The starting design is an antibody Fv that sits against helices and adjoining loops of an acyl carrier protein from Hyphomicrobiales.

Target sequence: MDKQADVISRLQAIFREELDLPNLQISPQSTPDDVDGWDSLATIRIVAAVEREFDREFEAAQIESIRSVADLISMIAA

Starting design: VH: QVQLVQSGAEVKKPGASVKVSCKASGYTFSRGRLNWVRQAPGQGLEWMGEIIPIFDLAYYDEKFQGRVTMTRDTSISTAYMELSRLRSDDTAVYYCARVGELGNRNFDYWGQGTTVTVSS VL: DIQMTQSPSFLSASVGDRVTITCRASQSIKDYLAWYQQKPEKAPKRLIYKASTLDSGVPSRFSGSGSGTEFTLTISSLQPEDFATYYCQQDWNTPLTFGQGTKLEIK

Structure prediction before any mutation:
């Protein structure tokens, strides 16, 4: 089972929708500095979508700690 | 008491491969993030890459891309780093290290290190 | 890549001295900086993360400060067991990078 492709592709779909970037490619190393439009307001929208997609509820301290897609993946894994 | 215990020292010839293991205990291995860092004799520290075990998801410094593979076996809480096409400047101590806090990428626990010597 | 430059490369001091080690980043890393102590033939040990947060079990004589591009590690009263090499590390962006190290020798 290729769990890598599943989690990355699901996150990529969320990022594409929330940032209105239909051709966006992301990786675990992607950061707000690398991804056009990924600012603090976008982070709030993306996190809400991640919570719905992965049936999670994140605390404010966790959300404030996001620096990369790898951080999101770790939050989902918890 | 988090522990990271690495496999023993290796001596290799140029062109060979090496696979170093890192067995974790004292925390939930699948929820962690493990990194590999090496240190050549008398030199500083060099980051190689990270693995997120639950998703078998690894990514690397570009200078190692194509030569390094990071994997894991969650059933035995063990991570692996394999470096291929070895050359003499790959002689180093190789460490596995755990990310301590969410949102950070610095390391609160380190393995004891594995010396890899590449000699002709 | 973000380059981390430490100064000095060597430092010799007496027990009881105040010691300061500087780390400079080639671009802003905000406060995403860690400090490590490494003794001969041992793995590095984290002292400080997030520029100024002291790791548990680390003596209070160690402190860190700075943000942006310039950071300091201070040992307020040097002890014999502080003989080691010290490294800074940025964790703002990949590749993660370390300073070249500062070897601290006790007189």
């Amino acid at each position: 089972m290729d769990k890598q492709a599943d989690v990355i592709s699901r996150l990529q779909a969320i990022f594409r929708e929330e940032l209105d970037l239909p051709n966006l490619q992301i990786s675990p190393q992607s950061t707000p500095d690398d991804v056009d439009g990924w600012d603090s307001l976008a982070t709030i929208r993306i996190v809400a979508a991640v919570e719905r997609e992965f049936d999670r509820e994140f605390e404010a301290a966790q959300i404030e700690s996001i620096r990369s897609v790898a951080d999101l993946i770790s939050m989902i894994a918890a | 008491q988090v522990q990271l215990v690495q496999s023993g020292a290796e001596v290799k010839k140029p062109g060979a491969s090496v696979k170093v293991s890192c067995k974790a205990s004292g925390y939930t291995f699948s929820r962690g993030r493990l990194n590999w860092v090496r240190q050549a004799p008398g030199q500083g520290l060099e980051w190689m890459g990270e693995i997120i075990p639950i998703f078998d998801l690894a990514y690397y410094d570009e200078k190692f891309q194509g030569r390094v593979t990071m994997t894991r076996d969650t059933s035995i809480s063990t991570a692996y780093m394999e470096l291929s096409r070895l050359r003499s400047d790959d002689t180093a101590v190789y460490y596995c290290a755990r990310v301590g806090e969410l949102g950070n990428r610095n390391f609160d626990y380190w393995g004891q290190g594995t010396t890899v010597t590449v000699s002709s | 890549d973000i380059q981390m430059t430490q100064s000095p490369s060597f430092l010799s001091a007496s027990v009881g001295d105040r010691v300061t080690i500087t780390c400079r980043a080639s671009q802003s890393i905000k406060d995403y900086l860690a400090w490590y102590q490494q003794k001969p033939e041992k793995a590095p040990k984290r002292l400080i993360y997030k520029a100024s947060t002291l790791d548990s079990g680390v003596p209070s004589r160690f402190s860190g400060s700075g943000s942006g591009t310039e950071f300091t590690l201070t040992i307020s009263s040097l002890q014999p067991e502080d003989f080691a090499t010290y490294y800074c590390q940025q964790d703002w962006n990949t590749p993660l990078t370390f300073g070249q190290g500062t070897k601290l020798e006790i007189k």

Binder residues are marked HC (heavy chain) or LC (light chain), and unmarked residues belong to the target. Numbering is sequential along each chain. All structures and binding effects are computed, with variants ranked by a model's assessment of the interface rather than by experiment.

In CDR-H2, HC Ile52, Ile54, Phe55 and Leu57 cover a largely nonpolar target patch that includes Val7, Ile8, Pro28, Ala70, Ile73 and Ala77. HC Arg33 forms a salt bridge with Asp71, HC Arg105 hydrogen-bonds to Ser68, and LC Tyr32 and LC Trp92 lie against Arg67. This design is the current lead until a variant outranks it.

What happens when HC Arg105Ser in CDR-H3 is paired with LC Asn93His in CDR-L3?

Prediction: The variant ranks far lower. HC Arg105 originally bonds to Ser68, while LC Asn93 only grazes Thr31, Asp33 and Arg67. Serine may be too short to replace arginine, but the variant cannot be placed reliably, and neither mutation is tested alone.

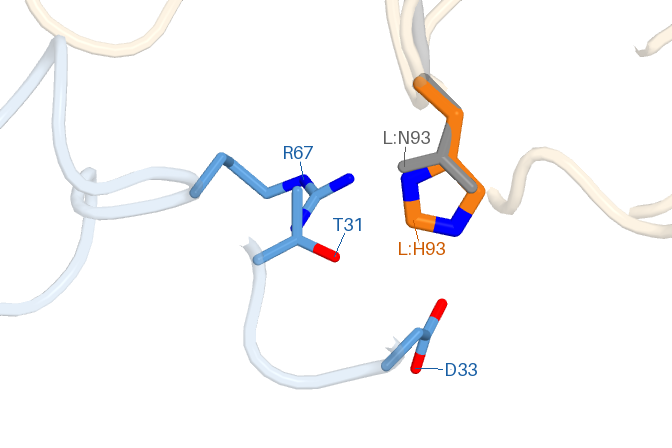
LC Asn93His is laid onto the earlier pose near Thr31, Asp33 and Arg67, with the old side chain gray, the new one orange and target residues blue. Only one of the repeated predictions is pictured each time, with dashes for its possible hydrogen bonds; the text goes by what most predictions agree on, which may be fewer bonds.

How does HC Arg33Tyr in CDR-H1 fare?

Prediction: It is predicted to destabilize the complex greatly. No dependable pose emerges, but neutral tyrosine cannot form the salt bridge with Asp71, a likely reason for the drop.

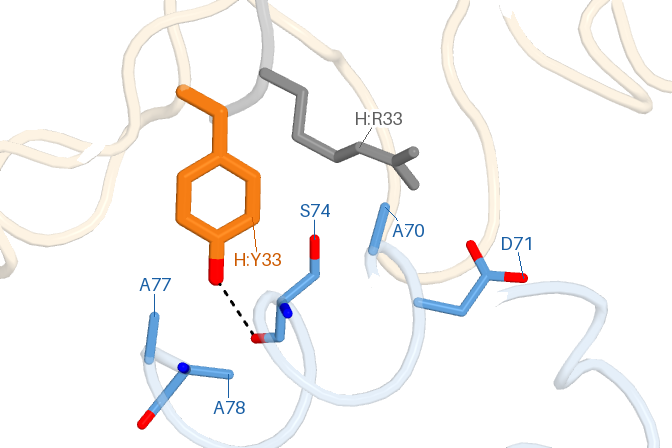
HC Arg33Tyr is shown with Ala70, Asp71 and Ser74.

What does HC Phe55Leu do in CDR-H2?

Prediction: The variant is inferior by the score. The original ring rests on Val7, Ile73 and Ala77. The smaller leucine probably covers them less fully, although its placement is uncertain.

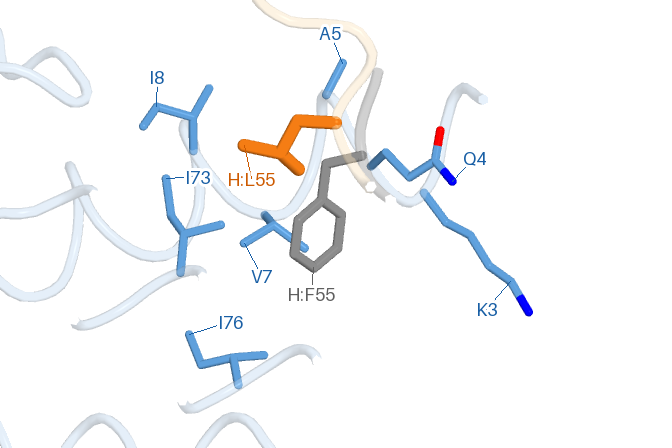
HC Phe55Leu appears with Val7, Ile8, Ile73 and Ile76.

Where does HC Arg33Lys rank?

Prediction: It ranks far lower, with no trustworthy pose. Lysine keeps the positive charge, so pairing with Asp71 may also depend on arginine's reach and its flat group of hydrogen-bond donors.

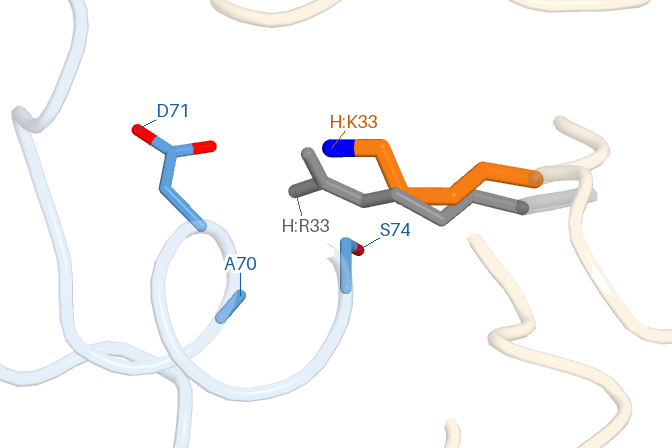
HC Arg33Lys is drawn beside Ala70, Asp71 and Ser74.

What comes of combining HC Leu57Ile in CDR-H2 with HC Leu102Pro in CDR-H3?

Prediction: The pair ranks higher, and both mutations enter the current lead. HC Ile57 touches Gln4, Ile8, Pro28 and Ile73, as leucine did. HC Pro102 gives up packing against Gln62 and Met75 and makes no consistent contact. Elsewhere, HC Ile52 reaches Ser74, and LC Thr94 loses its hydrogen bond to Gln29. Isoleucine may fit better, or proline may stiffen the loop, but their contributions cannot be separated.

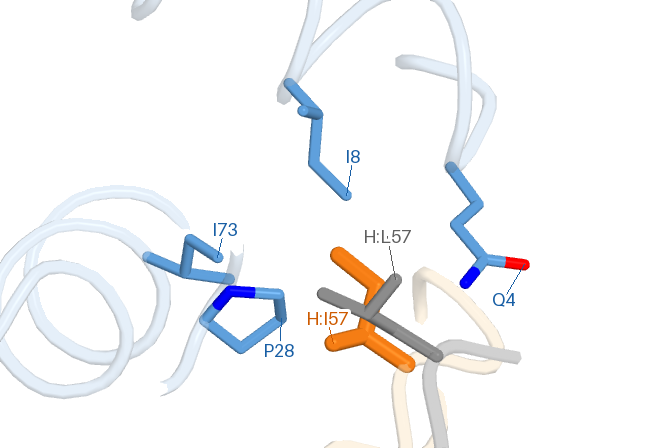
HC Leu57Ile is shown with Gln4, Ile8, Pro28 and Ile73.

How does the neighboring mutation HC Gly103Arg compare?

Prediction: It ranks about level and is not kept. Glycine only brushes Ser65 and Arg67, whereas arginine lies along Ala61, Gln62 and Ser65 and makes a backbone hydrogen bond to Arg67. The cost of confining a long, charged side chain may cancel these gains.

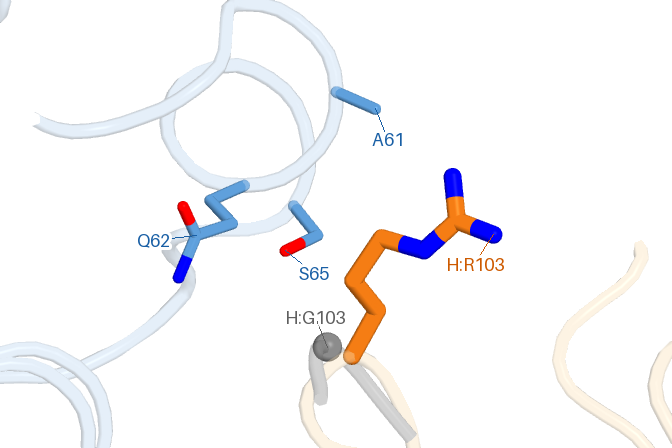
HC Gly103Arg appears with Ala61, Gln62 and Ser65.

What does HC Arg33Lys do in the updated lead?

Prediction: It is again far inferior by the score. Lysine touches and hydrogen-bonds to Ser74, but the Asp71 salt bridge disappears. HC Ile52 also leaves Ser74, and LC Trp92 loses its backbone bond to Arg67. Charge alone seems insufficient here.

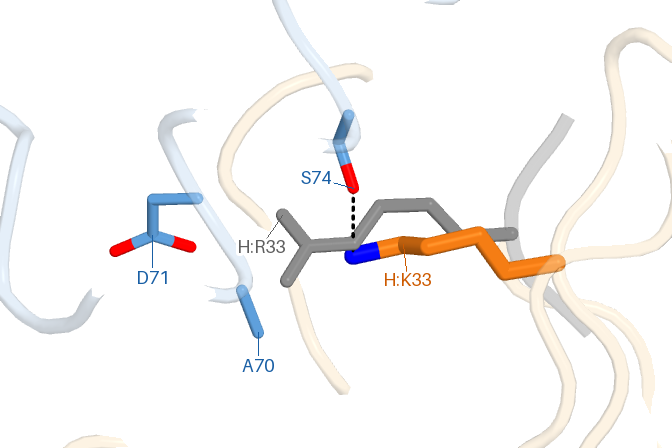
HC Arg33Lys is shown near Ala70, Asp71 and Ser74.

What is the effect of LC Tyr32His in CDR-L1?

Prediction: The mutation is predicted to destabilize the complex. Tyrosine presses against Arg67, which the smaller histidine hardly reaches. LC Asp91 and LC Trp92 both lose backbone hydrogen bonds to Arg67, suggesting that tyrosine holds it in position for them.

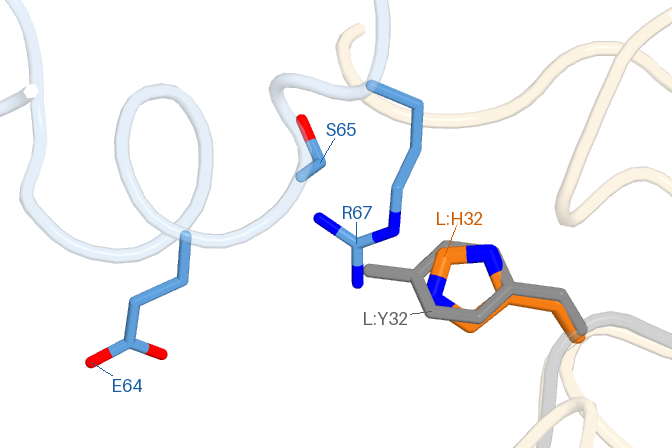
LC Tyr32His is drawn with Glu64, Ser65 and Arg67.

How does the complex respond to HC Arg105Tyr?

Prediction: This variant ranks far lower. In the current lead, the arginine bonds to Ser68 and forms a salt bridge with Asp71. The variant's pose is unreliable, but losing that charge pair is a plausible cause.

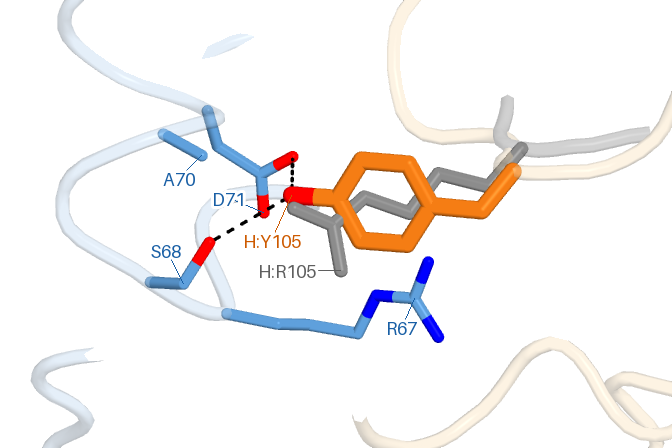
HC Arg105Tyr appears with Arg67, Ser68, Ala70 and Asp71.

What about HC Gly103Ala?

Prediction: Alanine is superior by the score and joins the current lead. It makes a backbone hydrogen bond to Arg67 that glycine lacked, while HC Arg31 gains a bond to the backbone of Ala78. HC Arg103 also bonded to Arg67 without benefit, so alanine's advantage may lie in restraining the loop while adding little bulk.

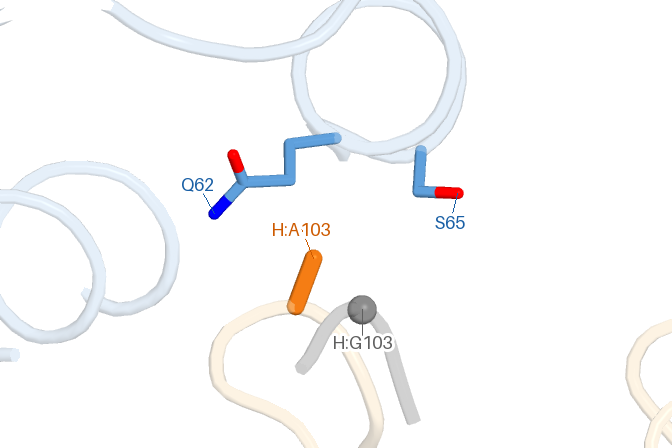
HC Gly103Ala is shown beside Gln62 and Ser65.

Where does HC Ile54Lys in CDR-H2 leave the design?

Prediction: It is predicted to stabilize the complex and is carried forward. Lysine rests on Ala77, as isoleucine did, and HC Phe55 gains contact with Asp2. These contacts explain little, though a positive charge may suit the C-terminal end of the target's last helix.

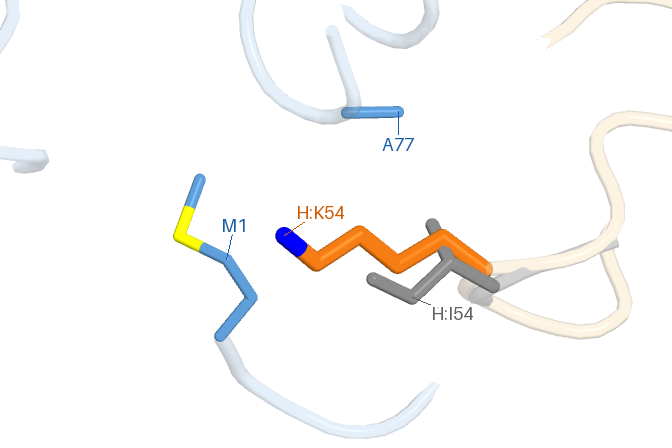
HC Ile54Lys is drawn with Met1 and Ala77.

What follows from HC Glu50Val, also in CDR-H2?

Prediction: By the score, it is far inferior. Glutamate only skims Ala70, whereas valine meets Ala77 in a different binding pose. The glutamate may help organize the binder's own surface despite making so little direct contact.

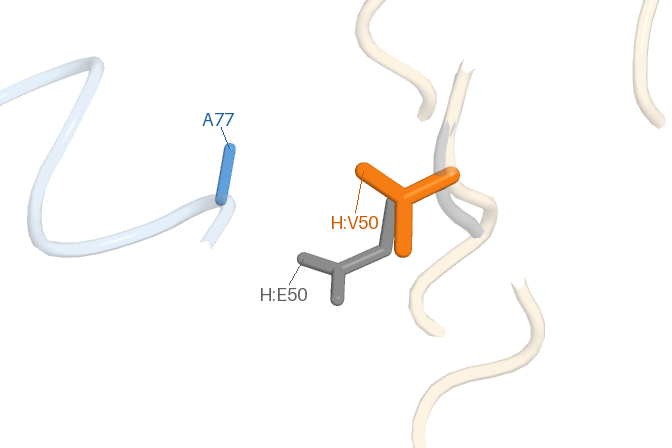
HC Glu50Val is shown near Ala77, with the earlier binder laid onto the new pose.

How do HC Arg31Ser in CDR-H1 and LC Thr94Tyr in CDR-L3 perform together?

Prediction: The combination ranks lower. HC Ser31 trades packing against Ala78 for a hydrogen bond to the backbone of Ala77. LC Tyr94 rests on Ala70, whereas threonine only grazed Gln29, and LC Tyr32 gains a bond to Arg67. These contacts do not account for the decline.

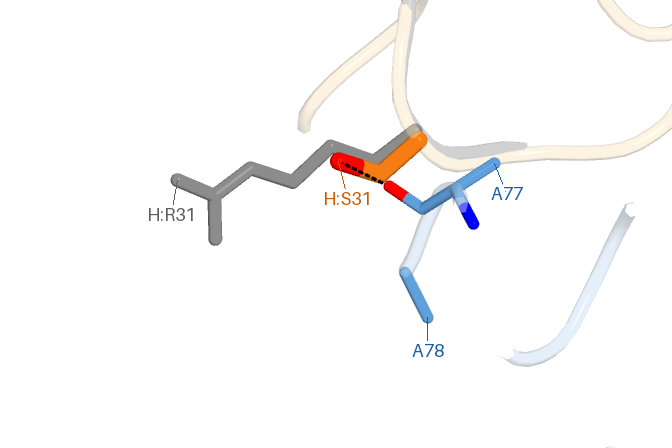
HC Arg31Ser appears with Ala77 and Ala78.

What does HC Phe55Leu do in the current lead?

Prediction: It is predicted to destabilize the complex substantially. Phenylalanine spans Asp2, Val7, Ile73, Ile76 and Ala77, while leucine retains only Val7 and Ala77. HC Arg31 also loses Ala78, and HC Ile57 loses Pro28, so underfilling this patch appears to loosen the surrounding contacts.

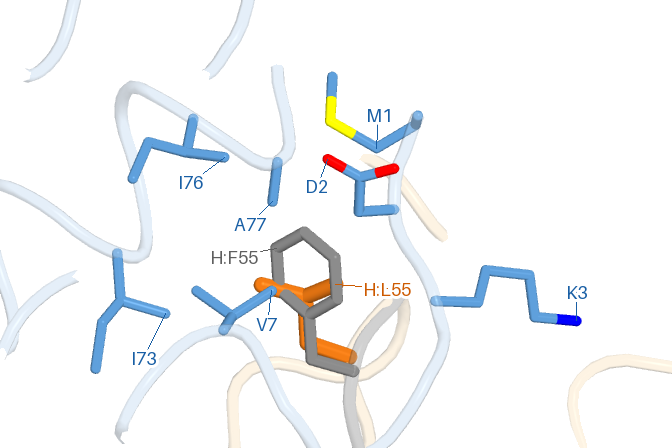
HC Phe55Leu is shown with Asp2, Val7, Ile73, Ile76 and Ala77.

What if HC Phe55Met accompanies LC Asp91Tyr in CDR-L3?

Prediction: The variant ranks far lower. Methionine keeps the ring's nonpolar partners but loses Asp2. LC Tyr91 has no lasting target contact, and the backbone bonds to Arg67 from this position and HC Ala103 vanish. LC Asn93 gains a bond to Arg67, and HC Arg105 no longer sits near that residue's like charge, but apparently neither compensates. Either mutation, or both, could be responsible.

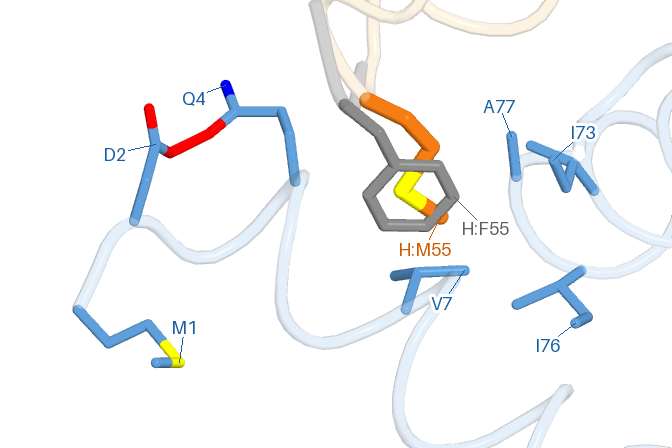
HC Phe55Met is drawn with Val7, Ile73, Ile76 and Ala77.

How does HC Arg31Ser fare alone?

Prediction: The ranking is essentially unchanged, and the current lead stays. Serine touches Ala78 as arginine does, although HC Phe55 loses Asp2. The earlier pair's decline therefore probably comes from LC Thr94Tyr, alone or in combination.

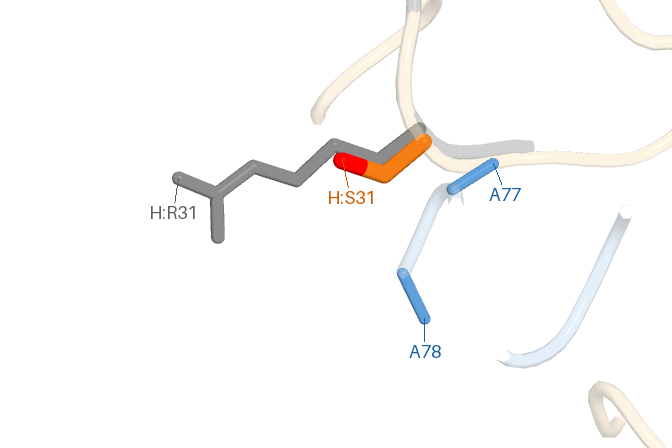
HC Arg31Ser is shown beside Ala77 and Ala78.

What is the result of HC Phe55Trp?

Prediction: Tryptophan is far inferior by the score. It keeps Val7, Ile73, Ile76 and Ala77 and adds a hydrogen bond to the backbone of Ile73. However, it loses Asp2, and LC Trp92 loses its backbone bond to Arg67. The larger ring may shift the binder enough to disturb distant contacts.

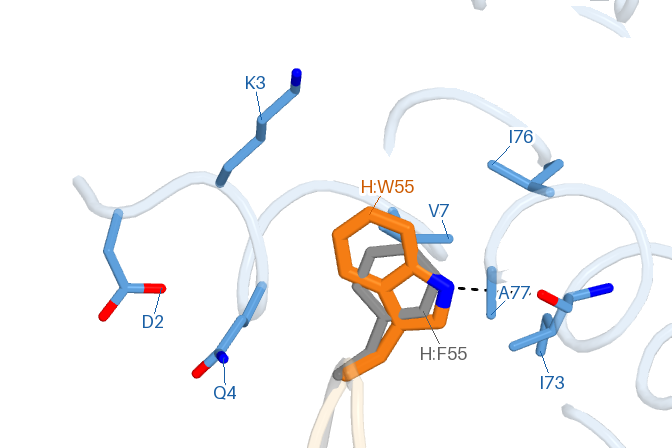
HC Phe55Trp appears with Val7, Ile73, Ile76 and Ala77.

The best design overall carries HC Ile54Lys, HC Leu57Ile, HC Leu102Pro and HC Gly103Ala. It ranks far higher than the start, and its interface is modelled with confidence.

Final design: VH: QVQLVQSGAEVKKPGASVKVSCKASGYTFSRGRLNWVRQAPGQGLEWMGEIIPKFDIAYYDEKFQGRVTMTRDTSISTAYMELSRLRSDDTAVYYCARVGEPANRNFDYWGQGTTVTVSS VL: DIQMTQSPSFLSASVGDRVTITCRASQSIKDYLAWYQQKPEKAPKRLIYKASTLDSGVPSRFSGSGSGTEFTLTISSLQPEDFATYYCQQDWNTPLTFGQGTKLEIK

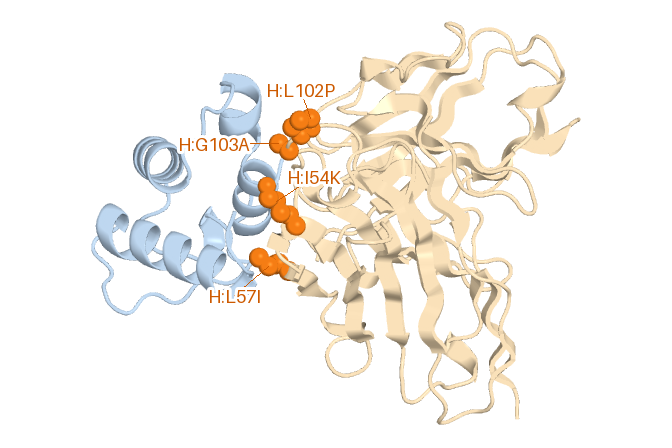
The whole final complex is shown with the target pale blue, the binder pale orange and side chains that differ from the start as orange spheres.

Against this target, the predictions favor a binder that covers the nonpolar patch, pairs with Asp71 and surrounds Arg67. The patch is best served by phenylalanine at HC 55, flanked by hydrophobic HC Ile52 and HC Ile57, with lysine preferred to isoleucine at HC 54. Asp71 calls for arginines at HC 33 and HC 105, the latter also bonding to Ser68. Arg67 is held by aromatic LC Tyr32 and LC Trp92 and by backbone hydrogen bonds from LC Asp91, LC Trp92 and the small HC Ala103. Proline at HC 102 is supported only together with HC Ile57, while HC 31 accepts arginine or serine.

The predictions disfavor shrinking or enlarging HC Phe55, replacing either arginine that meets Asp71, putting histidine at LC 32 and exchanging HC Glu50 for valine. Added contacts alone do not ensure a higher rank, particularly when the bonds around Arg67 or Asp71 are lost in return.